The surface this antibody covered lay on a HalOD1 output domain-containing protein from an unclassified Halomarina. It took in a strand near the start of the chain, the end of a helix, and the loop that followed. The binder was an Fv, a pair of heavy and light variable domains. All the structures and outcomes here were computed, and none had an experiment behind it.

The target sequence: MYAEDQDEFVLRYDVEPGVRISTAVAEATAIASRSAVSDLPPLTEAVDPDALDALSEAVGFGSFSFSYNGYQVTIDGVDAVILTRGDADGGIPG

The starting design: VH: QVQLQQSGPGLVKPSQTLSLTCAISGDSITNSKYSWNWIRQSPSRGLEWLGRIIYGRIELNDYALSVKSRITINPDTSKNQFSLQLNSVTPEDTAVYYCARSDLLLGFAFDIWGQGTLVTVSS VL: DIQMTQSPSSLSASVGDRVTITCRASQTVSINLAWYQQKPGKAPKLLIYAASTLQSGVPSRFSGSGSGTDFTLTISSLQPEDFATYYCQQSRDPYTFGQGTKVEIK

Computed backbone of the complex, before any changes:
């Protein structure tokens, strides 16, 4: 599941084997917001990165969502990071 | 060596659609290290970024607000090309149009440019 | 949009001169700044990215410096092929370019 009906699709990032989900989230967010990764707010302010990486190993087939840097981030089955944005909330930082 | 070759008509009538194509050689449209961009240059606006696509392991379409309602950029993987369509043009859309490649992680600078296509919008 | 203002708009110089061009952003762009050279009838050519990193194949007489809002392109010893228009470009929000600096022969 990529997004709720009102959310606008922004980016899909397919995660390669061996790449940590937390790294993929940071890279996807930087690309979408046209920022360097070093310019992003710390991921720890939105989610525990170690818990995020551990969840990807434990869940397998589920999905998990959180807000980060103005995007709704969805991790879909540990294979993809999906970024969406609500039209009313619009702005992309950076 | 990577090269970008542009094609498309140089004269478009007002209210019609401006349509250009950029062919990539020496690299692939699906190489997810890069975004594929359209930029235009005119005396009144200078250099102006219009939008980008990323296609492949990463997928994104990202358009400048000034043209977002009129622009579409599409990949064509079978021809290793990407296109620009700009609807409802006016004489203010007269410019030299460039396609360009940008590295997604190293500063987002435009390192490879097409040769440029002058598009004149006039009756 | 972040406005990019270059100074000077044009300059005249002789072969061998040290040339300095500045670019000011209306808000911080960190190091997300590139410099381009453009000759008449040609596409811009990337010289510098990330404020100070020289693009492969660009002569070492070109250098960039700065961070935040104030940036400088320097040509340490101007060559005949360096007479061109130079542009800065920020990539933080969204991509915007300076208005250009024309470097002319004196």
């Amino acid at each position: 599941m990529y997004a709720e009906d009102q959310d606008e699709f922004v980016l899909r990032y397919d995660v390669e084997p061996g790449v940590r989900i937390s790294t993929a989230v940071a890279e996807a967010t930087a690309i979408a917001s046209r920022s360097a990764v070093s310019d992003l707010p710390p991921l720890t302010e939105a989610v525990d990165p170690d818990a995020l990486d551990a969840l990807s190993e434990a869940v397998g087939f589920g999905s998990f969502s959180f807000s980060y840097n103005g995007y709704q981030v969805t991790i879909d089955g540990v294979d993809a990071v999906i970024l969406t944005r609500g039209d009313a909330d619009g702005g992309i930082p950076g | 060596q990577v090269q970008l070759q542009q094609s498309g008509p140089g004269l478009v009538k007002p209210s019609q659609t401006l349509s250009l194509t950029c062919a990539i050689s020496g690299d692939s449209i699906t190489n997810s290290k890069y975004s594929w961009n359209w930029i235009r240059q005119s005396p009144s606006r200078g250099l102006e970024w219009l939008g980008r696509i990323i296609y492949g392991r990463i997928e994104l379409n990202d358009y400048a607000l000034s043209v977002k309602s009129r622009i579409t950029i599409n990949p064509d993987t079978s021809k290793n090309q990407f296109s620009l369509q700009l609807n409802s043009v006016t004489p203010e859309d007269t410019a030299v149009y460039y396609c360009a490649r940008s590295d997604l992680l190293l500063g987002f600078a435009f390192d490879i440019w097409g040769q440029g296509t002058l598009v004149t919008v006039s009756s | 949009d972040i406005q990019m203002t270059q100074s000077p708009s044009s300059l005249s110089a002789s072969v061998g001169d040290r040339v300095t061009i500045t670019c000011r952003a209306s808000q911080t762009v960190s190091i997300n700044l590139a410099w381009y050279q453009q000759k008449p009838g040609k596409a811009p050519k990337l010289l510098i990215y990330a404020a100070s990193t020289l693009q492969s194949g660009v002569p070492s007489r070109f250098s960039g410096s700065g961070s935040g809002t104030d940036f400088t392109l320097t040509i340490s010893s101007l060559q005949p092929e360096d007479f061109a228009t130079y542009y800065c470009q920020q990539s933080r929000d969204p991509y915007t370019f300076g208005q250009g600096t024309k470097v002319e022969i004196k």

Binder residues are labelled heavy or light and numbered sequentially along each chain, without a standard antibody scheme.

In the starting model, heavy CDR-H2 ran along the target's strand from Leu11 to Asp14, pairing backbone with backbone. Nearby, heavy Lys68 formed a salt bridge with target Glu8. Beyond the helix, target Arg34 lay against heavy Trp49, heavy Phe108 and light Tyr95, with a salt bridge to heavy Asp62. This was the first working design, the best so far, on which each variant was built and against which it was judged.

With heavy Ile54→Trp, the variant was likely a far poorer binder than the working design. The isoleucine, in CDR-H2, had only grazed Ile31 on the target's helix, and with tryptophan the complex could no longer be modelled reliably. The broad indole ring may have crowded the helix or disturbed the loop that met the strand.

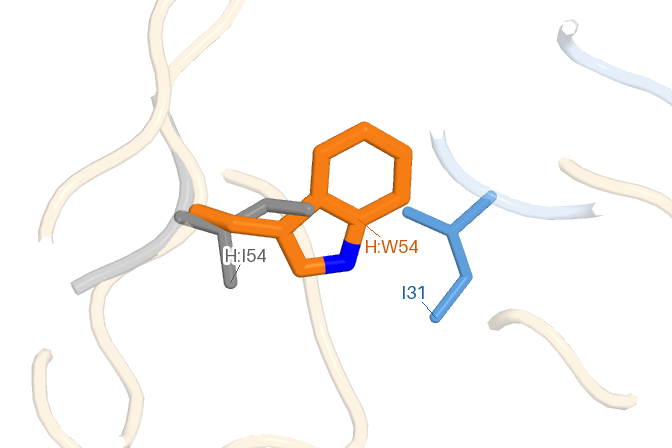
Heavy Ile54→Trp near target Ile31, laid onto the earlier design's pose, with the old side chain gray, the new one orange and the target blue. Here and below, any dashes link polar atoms that lie close in one sampled model; some don't hold up in repeat predictions, and the text doesn't count them.

For heavy Arg57→Ile with light Ser30→Asn, the prediction was much worse binding. Heavy Arg57 had hydrogen-bonded to the backbone of target Asp14, rested against Asp14 and Glu16, and formed a salt bridge with Glu16. Light Ser30, in CDR-L1, had merely brushed target Asp39. The variant found no dependable placement. Losing a positive charge beside an acidic patch seemed the likelier cause, though the substitutions were not tested apart.

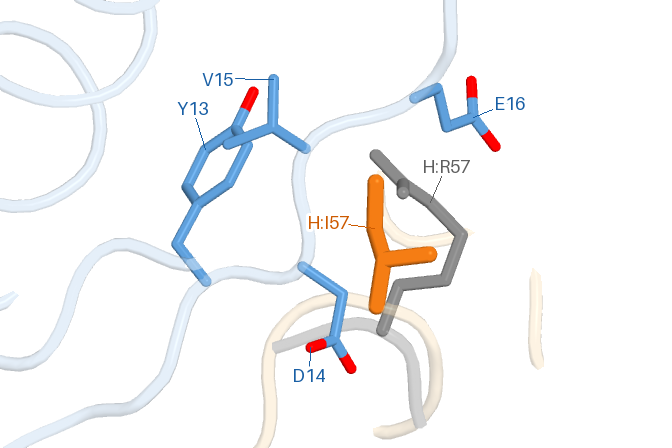
Heavy Arg57→Ile beside target Tyr13, Asp14, Val15 and Glu16.

When the binder carried heavy Asn61→Tyr, its predicted affinity held about steady. This CDR-H2 asparagine had made glancing contact with target Val10, whereas the tyrosine settled against target Phe9. Aromatic rings often pair well, but this pairing brought no evident gain, and the working design kept its asparagine.

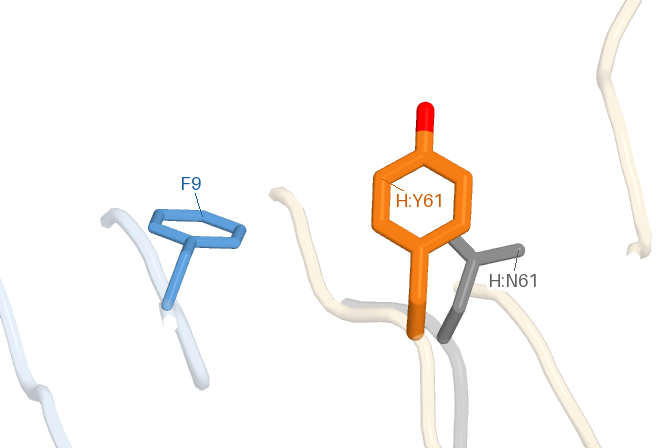
Heavy Asn61→Tyr beside target Phe9.

Computed binding after light Asn32→Trp was far weaker. The asparagine, in CDR-L1, had sat lightly against target Arg34, Ala36 and Asp39. The tryptophan pressed against Ala36 and hydrogen-bonded to Asp39, so the contacts alone did not explain the fall. Perhaps making room for the ring strained the fit elsewhere.

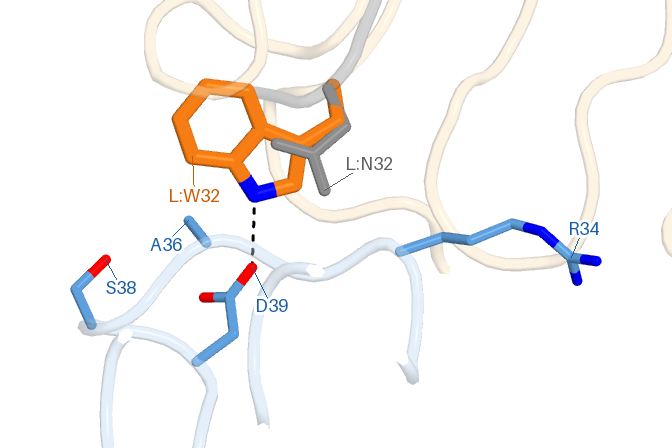
Light Asn32→Trp among target Arg34, Ala36, Ser38 and Asp39.

Light Pro94→Ser left the variant likely on par with the working design. Proline and serine alike only skimmed target Arg34 from this spot in CDR-L3. Elsewhere, heavy Phe108 gained contact with target Ile31, while heavy Leu60 lost contact with target Ala32. The proline's rigid ring appeared dispensable, but a small neutral replacement offered no advantage and was not kept.

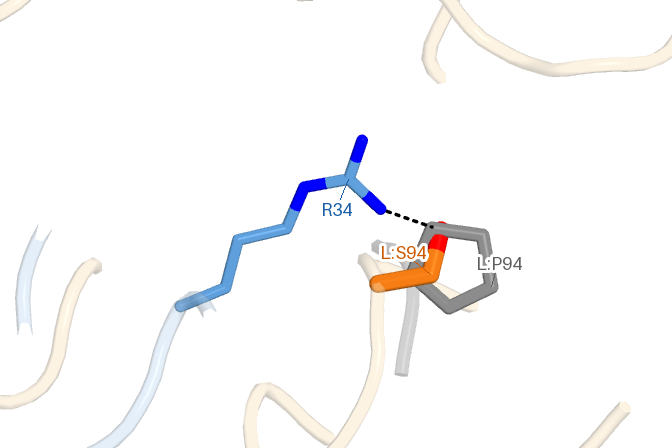
Light Pro94→Ser near target Arg34.

The variant combining heavy Leu60→Asn and heavy Phe108→Gln was expected to bind much worse. Heavy Leu60, in CDR-H2, had nestled against target Leu11 and Ala32, spanning strand and helix. Heavy Phe108, in CDR-H3, had covered target Arg34 and Ser35. With both turned into polar amides, no convincing complex emerged. Lost hydrophobic packing was a plausible reason, although the share of each position remained unknown.

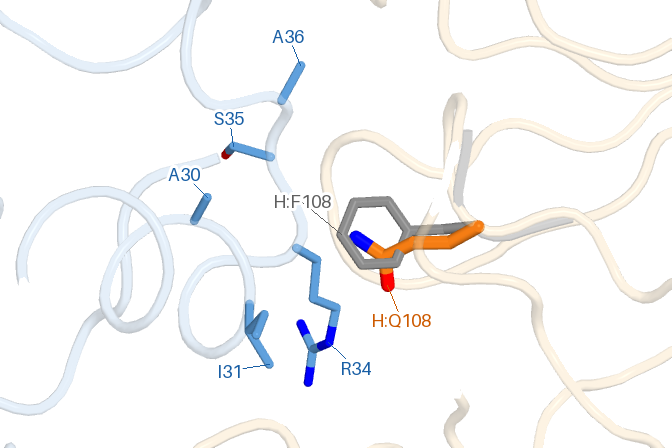
Heavy Phe108→Gln, laid onto the earlier design's pose, with target Ala30, Ile31, Arg34, Ser35 and Ala36.

With heavy Leu60→Gln and light Ser91→Lys together, predicted affinity fell sharply. The leucine's nonpolar patch at target Leu11 and Ala32 was again offered an amide, while the CDR-L3 serine, at the fringe of target Arg34, became positively charged. The model could not settle on a binding arrangement. Both variants with a polar residue at heavy 60 had now fared badly, suggesting a need for a hydrophobic one, but repulsion between lysine and arginine could also have contributed.

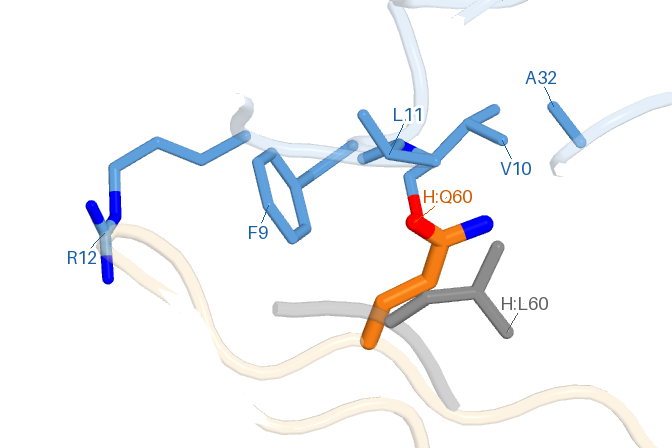
Heavy Leu60→Gln, laid onto the earlier design's pose, with target Phe9, Val10, Leu11, Arg12 and Ala32.

Modelled binding after light Arg92→Gln was about the same. This CDR-L3 arginine had lain loosely against target Ser33, Arg34 and Gly94. The glutamine kept only the faint touch on Arg34, and heavy Leu60 picked up contact with target Val10. The charge at light 92 apparently mattered little in this design, and the arginine stayed.

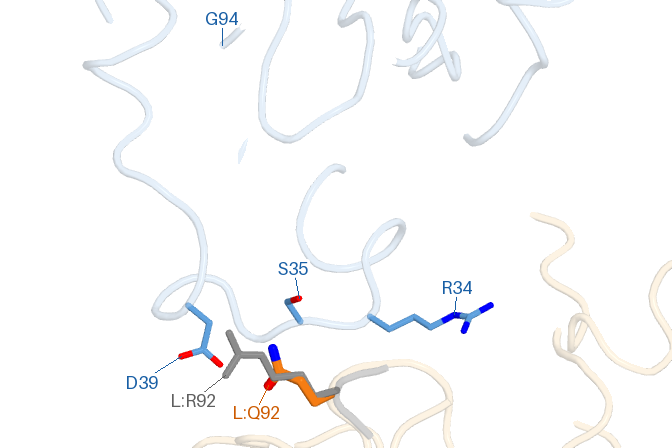
Light Arg92→Gln with target Arg34, Ser35, Asp39 and Gly94.

Heavy Ala109→Ser made the variant likely a better binder than the working design. Neither residue held a steady contact with the target from this CDR-H3 position, but across the interface light Arg92 gained a salt bridge with target Asp39. The added hydroxyl may have acted indirectly, adjusting the loop or its fit against the light chain. This variant became the working design.

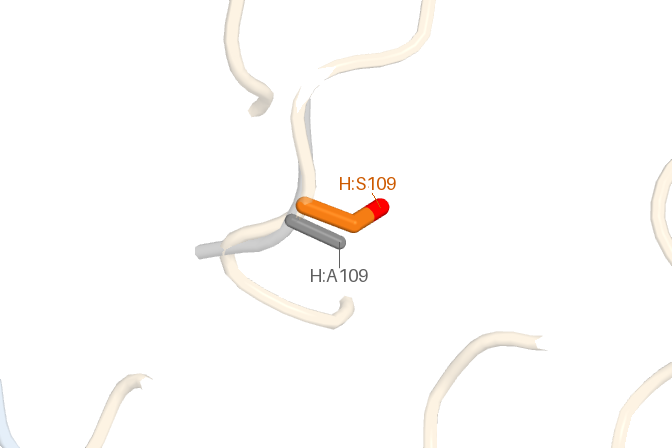
Heavy Ala109→Ser, with no target residue close enough to be drawn.

For heavy Thr30→Ser with heavy Tyr34→Phe, the expectation was much the same binding. Both positions lay in CDR-H1, and neither had lasting contact with the target before or after. Trimming a methyl group and a hydroxyl away from the interface seemed to matter little. Neither substitution was carried forward.

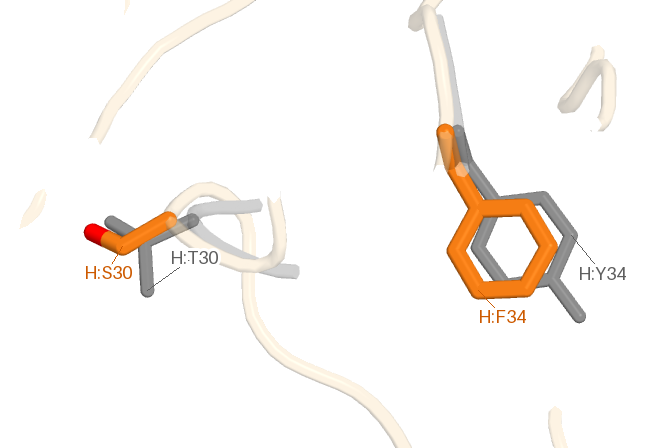
Heavy Thr30→Ser and heavy Tyr34→Phe, with no target residue near enough to be shown.

When the binder carried heavy Glu59→Ile and heavy Leu104→Val, its predicted affinity dropped steeply. Heavy Glu59 had paired its backbone with that of target Arg12, and its side chain had lain along the same arginine in a salt bridge. Heavy Leu104, in CDR-H3, had leaned on target Ile31. The variant yielded no trustworthy model of the complex. Isoleucine could not supply the charge, and the shorter valine may have fallen short of the helix, so either could have been responsible.

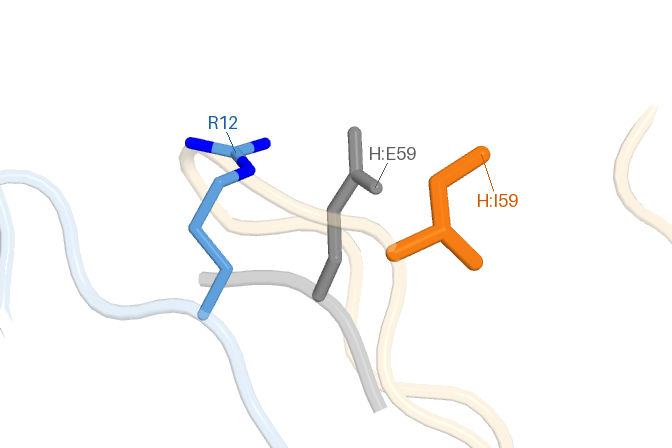
Heavy Glu59→Ile beside target Arg12, laid onto the earlier design's pose.

Computed binding after heavy Gly56→Ser and heavy Arg57→His was far weaker. The glycine's backbone had hydrogen-bonded to target Arg12, while the arginine had paired with the backbone of target Asp14 and bridged to Glu16. The variant's position on the target was left uncertain. Histidine is shorter than arginine and mostly uncharged, and serine may have resisted a backbone shape that glycine allowed. Suspicion again fell on losing heavy Arg57, though again it had not changed alone.

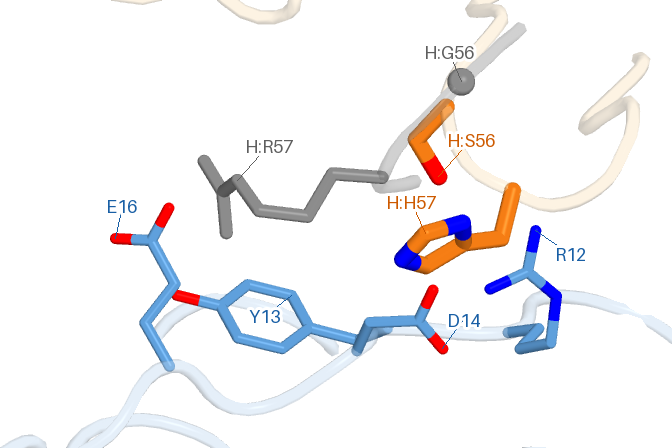
Heavy Gly56→Ser and heavy Arg57→His, laid onto the earlier design's pose, with target Arg12, Tyr13, Asp14 and Glu16.

With heavy Leu104→Tyr and heavy Leu105→Asp, the variant was likely a better binder than the working design. The tyrosine rested on target Ile31, as the leucine had, while heavy 105 made no steady target contact in either form. Light Arg92 also gained a hydrogen bond to target Ser35. The ring may have covered Ile31 more fully, or aspartate may have suited a position facing water, but the credit could not be divided. Both substitutions joined heavy Ser109 in the working design.

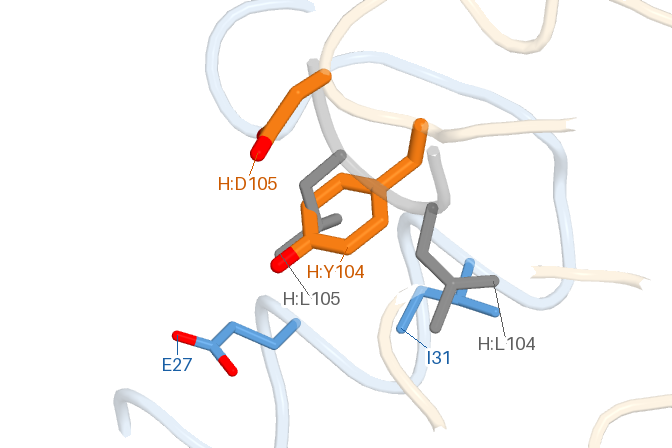
Heavy Leu104→Tyr and heavy Leu105→Asp with target Glu27 and Ile31.

The light Ser91→Glu variant was predicted to bind about as well as the working design. Like the serine, the glutamate scarcely reached target Arg34, and it formed no salt bridge. Heavy Leu60 gained contact with target Val10, while light Arg92 lost its hydrogen bond to target Ser35. A negative charge here brought no apparent benefit, and the serine remained.

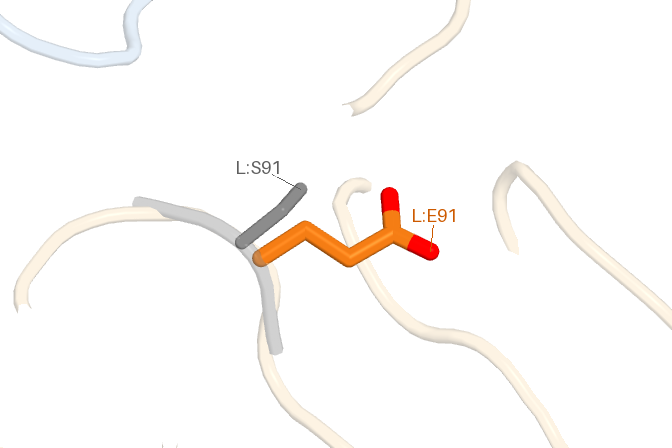
Light Ser91→Glu, with no target residue close enough to be drawn.

When the binder carried light Pro94→Asp, its predicted affinity rose. The aspartate, like the proline, only brushed target Arg34, and light Arg92 lost its hydrogen bond to target Ser35, so direct contacts did not account for the gain. Serine here had made little difference, albeit in an earlier design, which pointed toward the charge: a carboxylate can attract an arginine without a close salt bridge. The substitution was carried into the working design.

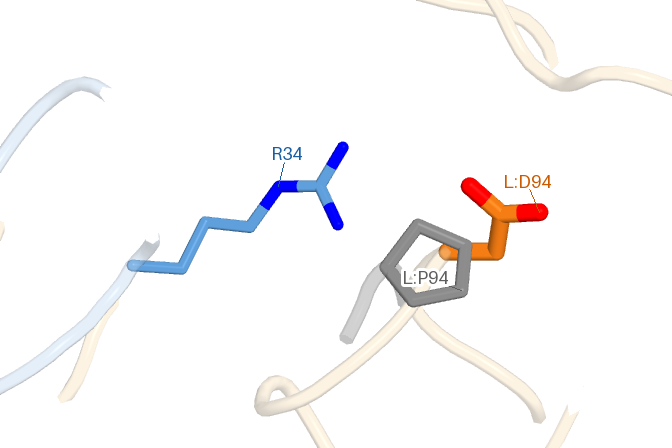
Light Pro94→Asp near target Arg34.

Modelled binding after heavy Asn61→Pro and light Tyr95→Glu was much weaker. Heavy Asn61 had just grazed target Val10, whereas light Tyr95, in CDR-L3, had lain against target Arg34. No reliable arrangement of the complex was found. Heavy 61 had tolerated tyrosine, but proline could have distorted the backbone beside the strand. Equally, glutamate's charge may have been a poor substitute for a ring against the arginine. The working design stood unchanged.

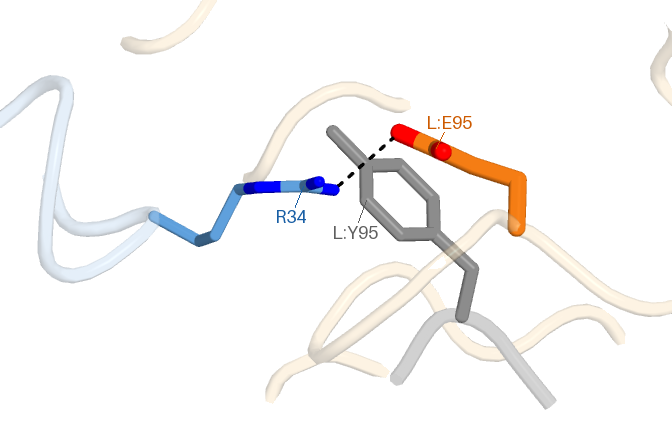
Light Tyr95→Glu beside target Arg34.

The best design overall therefore carried heavy Leu104→Tyr, heavy Leu105→Asp, heavy Ala109→Ser and light Pro94→Asp. It was predicted to bind far better than the starting design, with a confidently modelled interface.

Its sequence: VH: QVQLQQSGPGLVKPSQTLSLTCAISGDSITNSKYSWNWIRQSPSRGLEWLGRIIYGRIELNDYALSVKSRITINPDTSKNQFSLQLNSVTPEDTAVYYCARSDYDLGFSFDIWGQGTLVTVSS VL: DIQMTQSPSSLSASVGDRVTITCRASQTVSINLAWYQQKPGKAPKLLIYAASTLQSGVPSRFSGSGSGTDFTLTISSLQPEDFATYYCQQSRDDYTFGQGTKVEIK

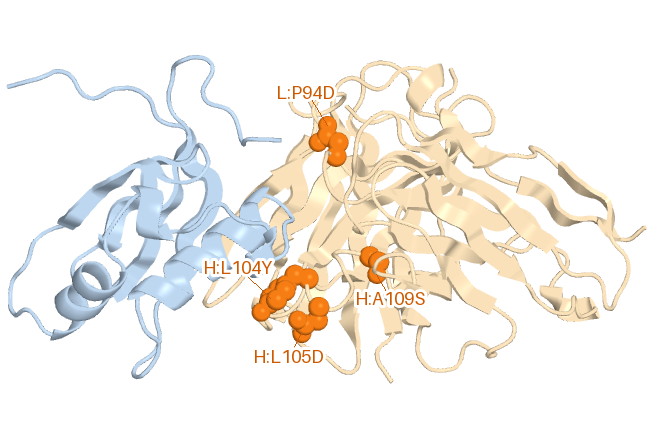
The whole final complex, with the target pale blue, the binder pale orange, and side chains that differ from the start as orange spheres.

So what did this target want from a binder? Along its strand, the predictions favored keeping CDR-H2 paired with the backbone and matched to the side chains: heavy Gly56 and acidic heavy Glu59 at target Arg12, long, positive heavy Arg57 at target Asp14 and Glu16, and hydrophobic heavy Ile58 and Leu60 over target Leu11, Tyr13 and Ala32. Much of that evidence came from paired substitutions, and heavy Ile58 was never varied.

At the helix and loop, the favored design covered target Ile31 with heavy Tyr104 and Phe108. It surrounded target Arg34 with the rings of heavy Trp49, heavy Phe108 and light Tyr95, and placed negative charge at heavy Asp62 and, more loosely, light Asp94. Polar heavy Asp105 and Ser109 belonged to the predicted gains without steady target contacts of their own.

The predictions argued against tryptophan at heavy 54 or light 32, and against variants that stripped the charges from heavy 57 or 59 or put polar side chains at heavy 60, heavy 108 or light 95. They favored preserving the strand pairing and the aromatic cover of target Arg34, and refining CDR-H3 and CDR-L3 around them.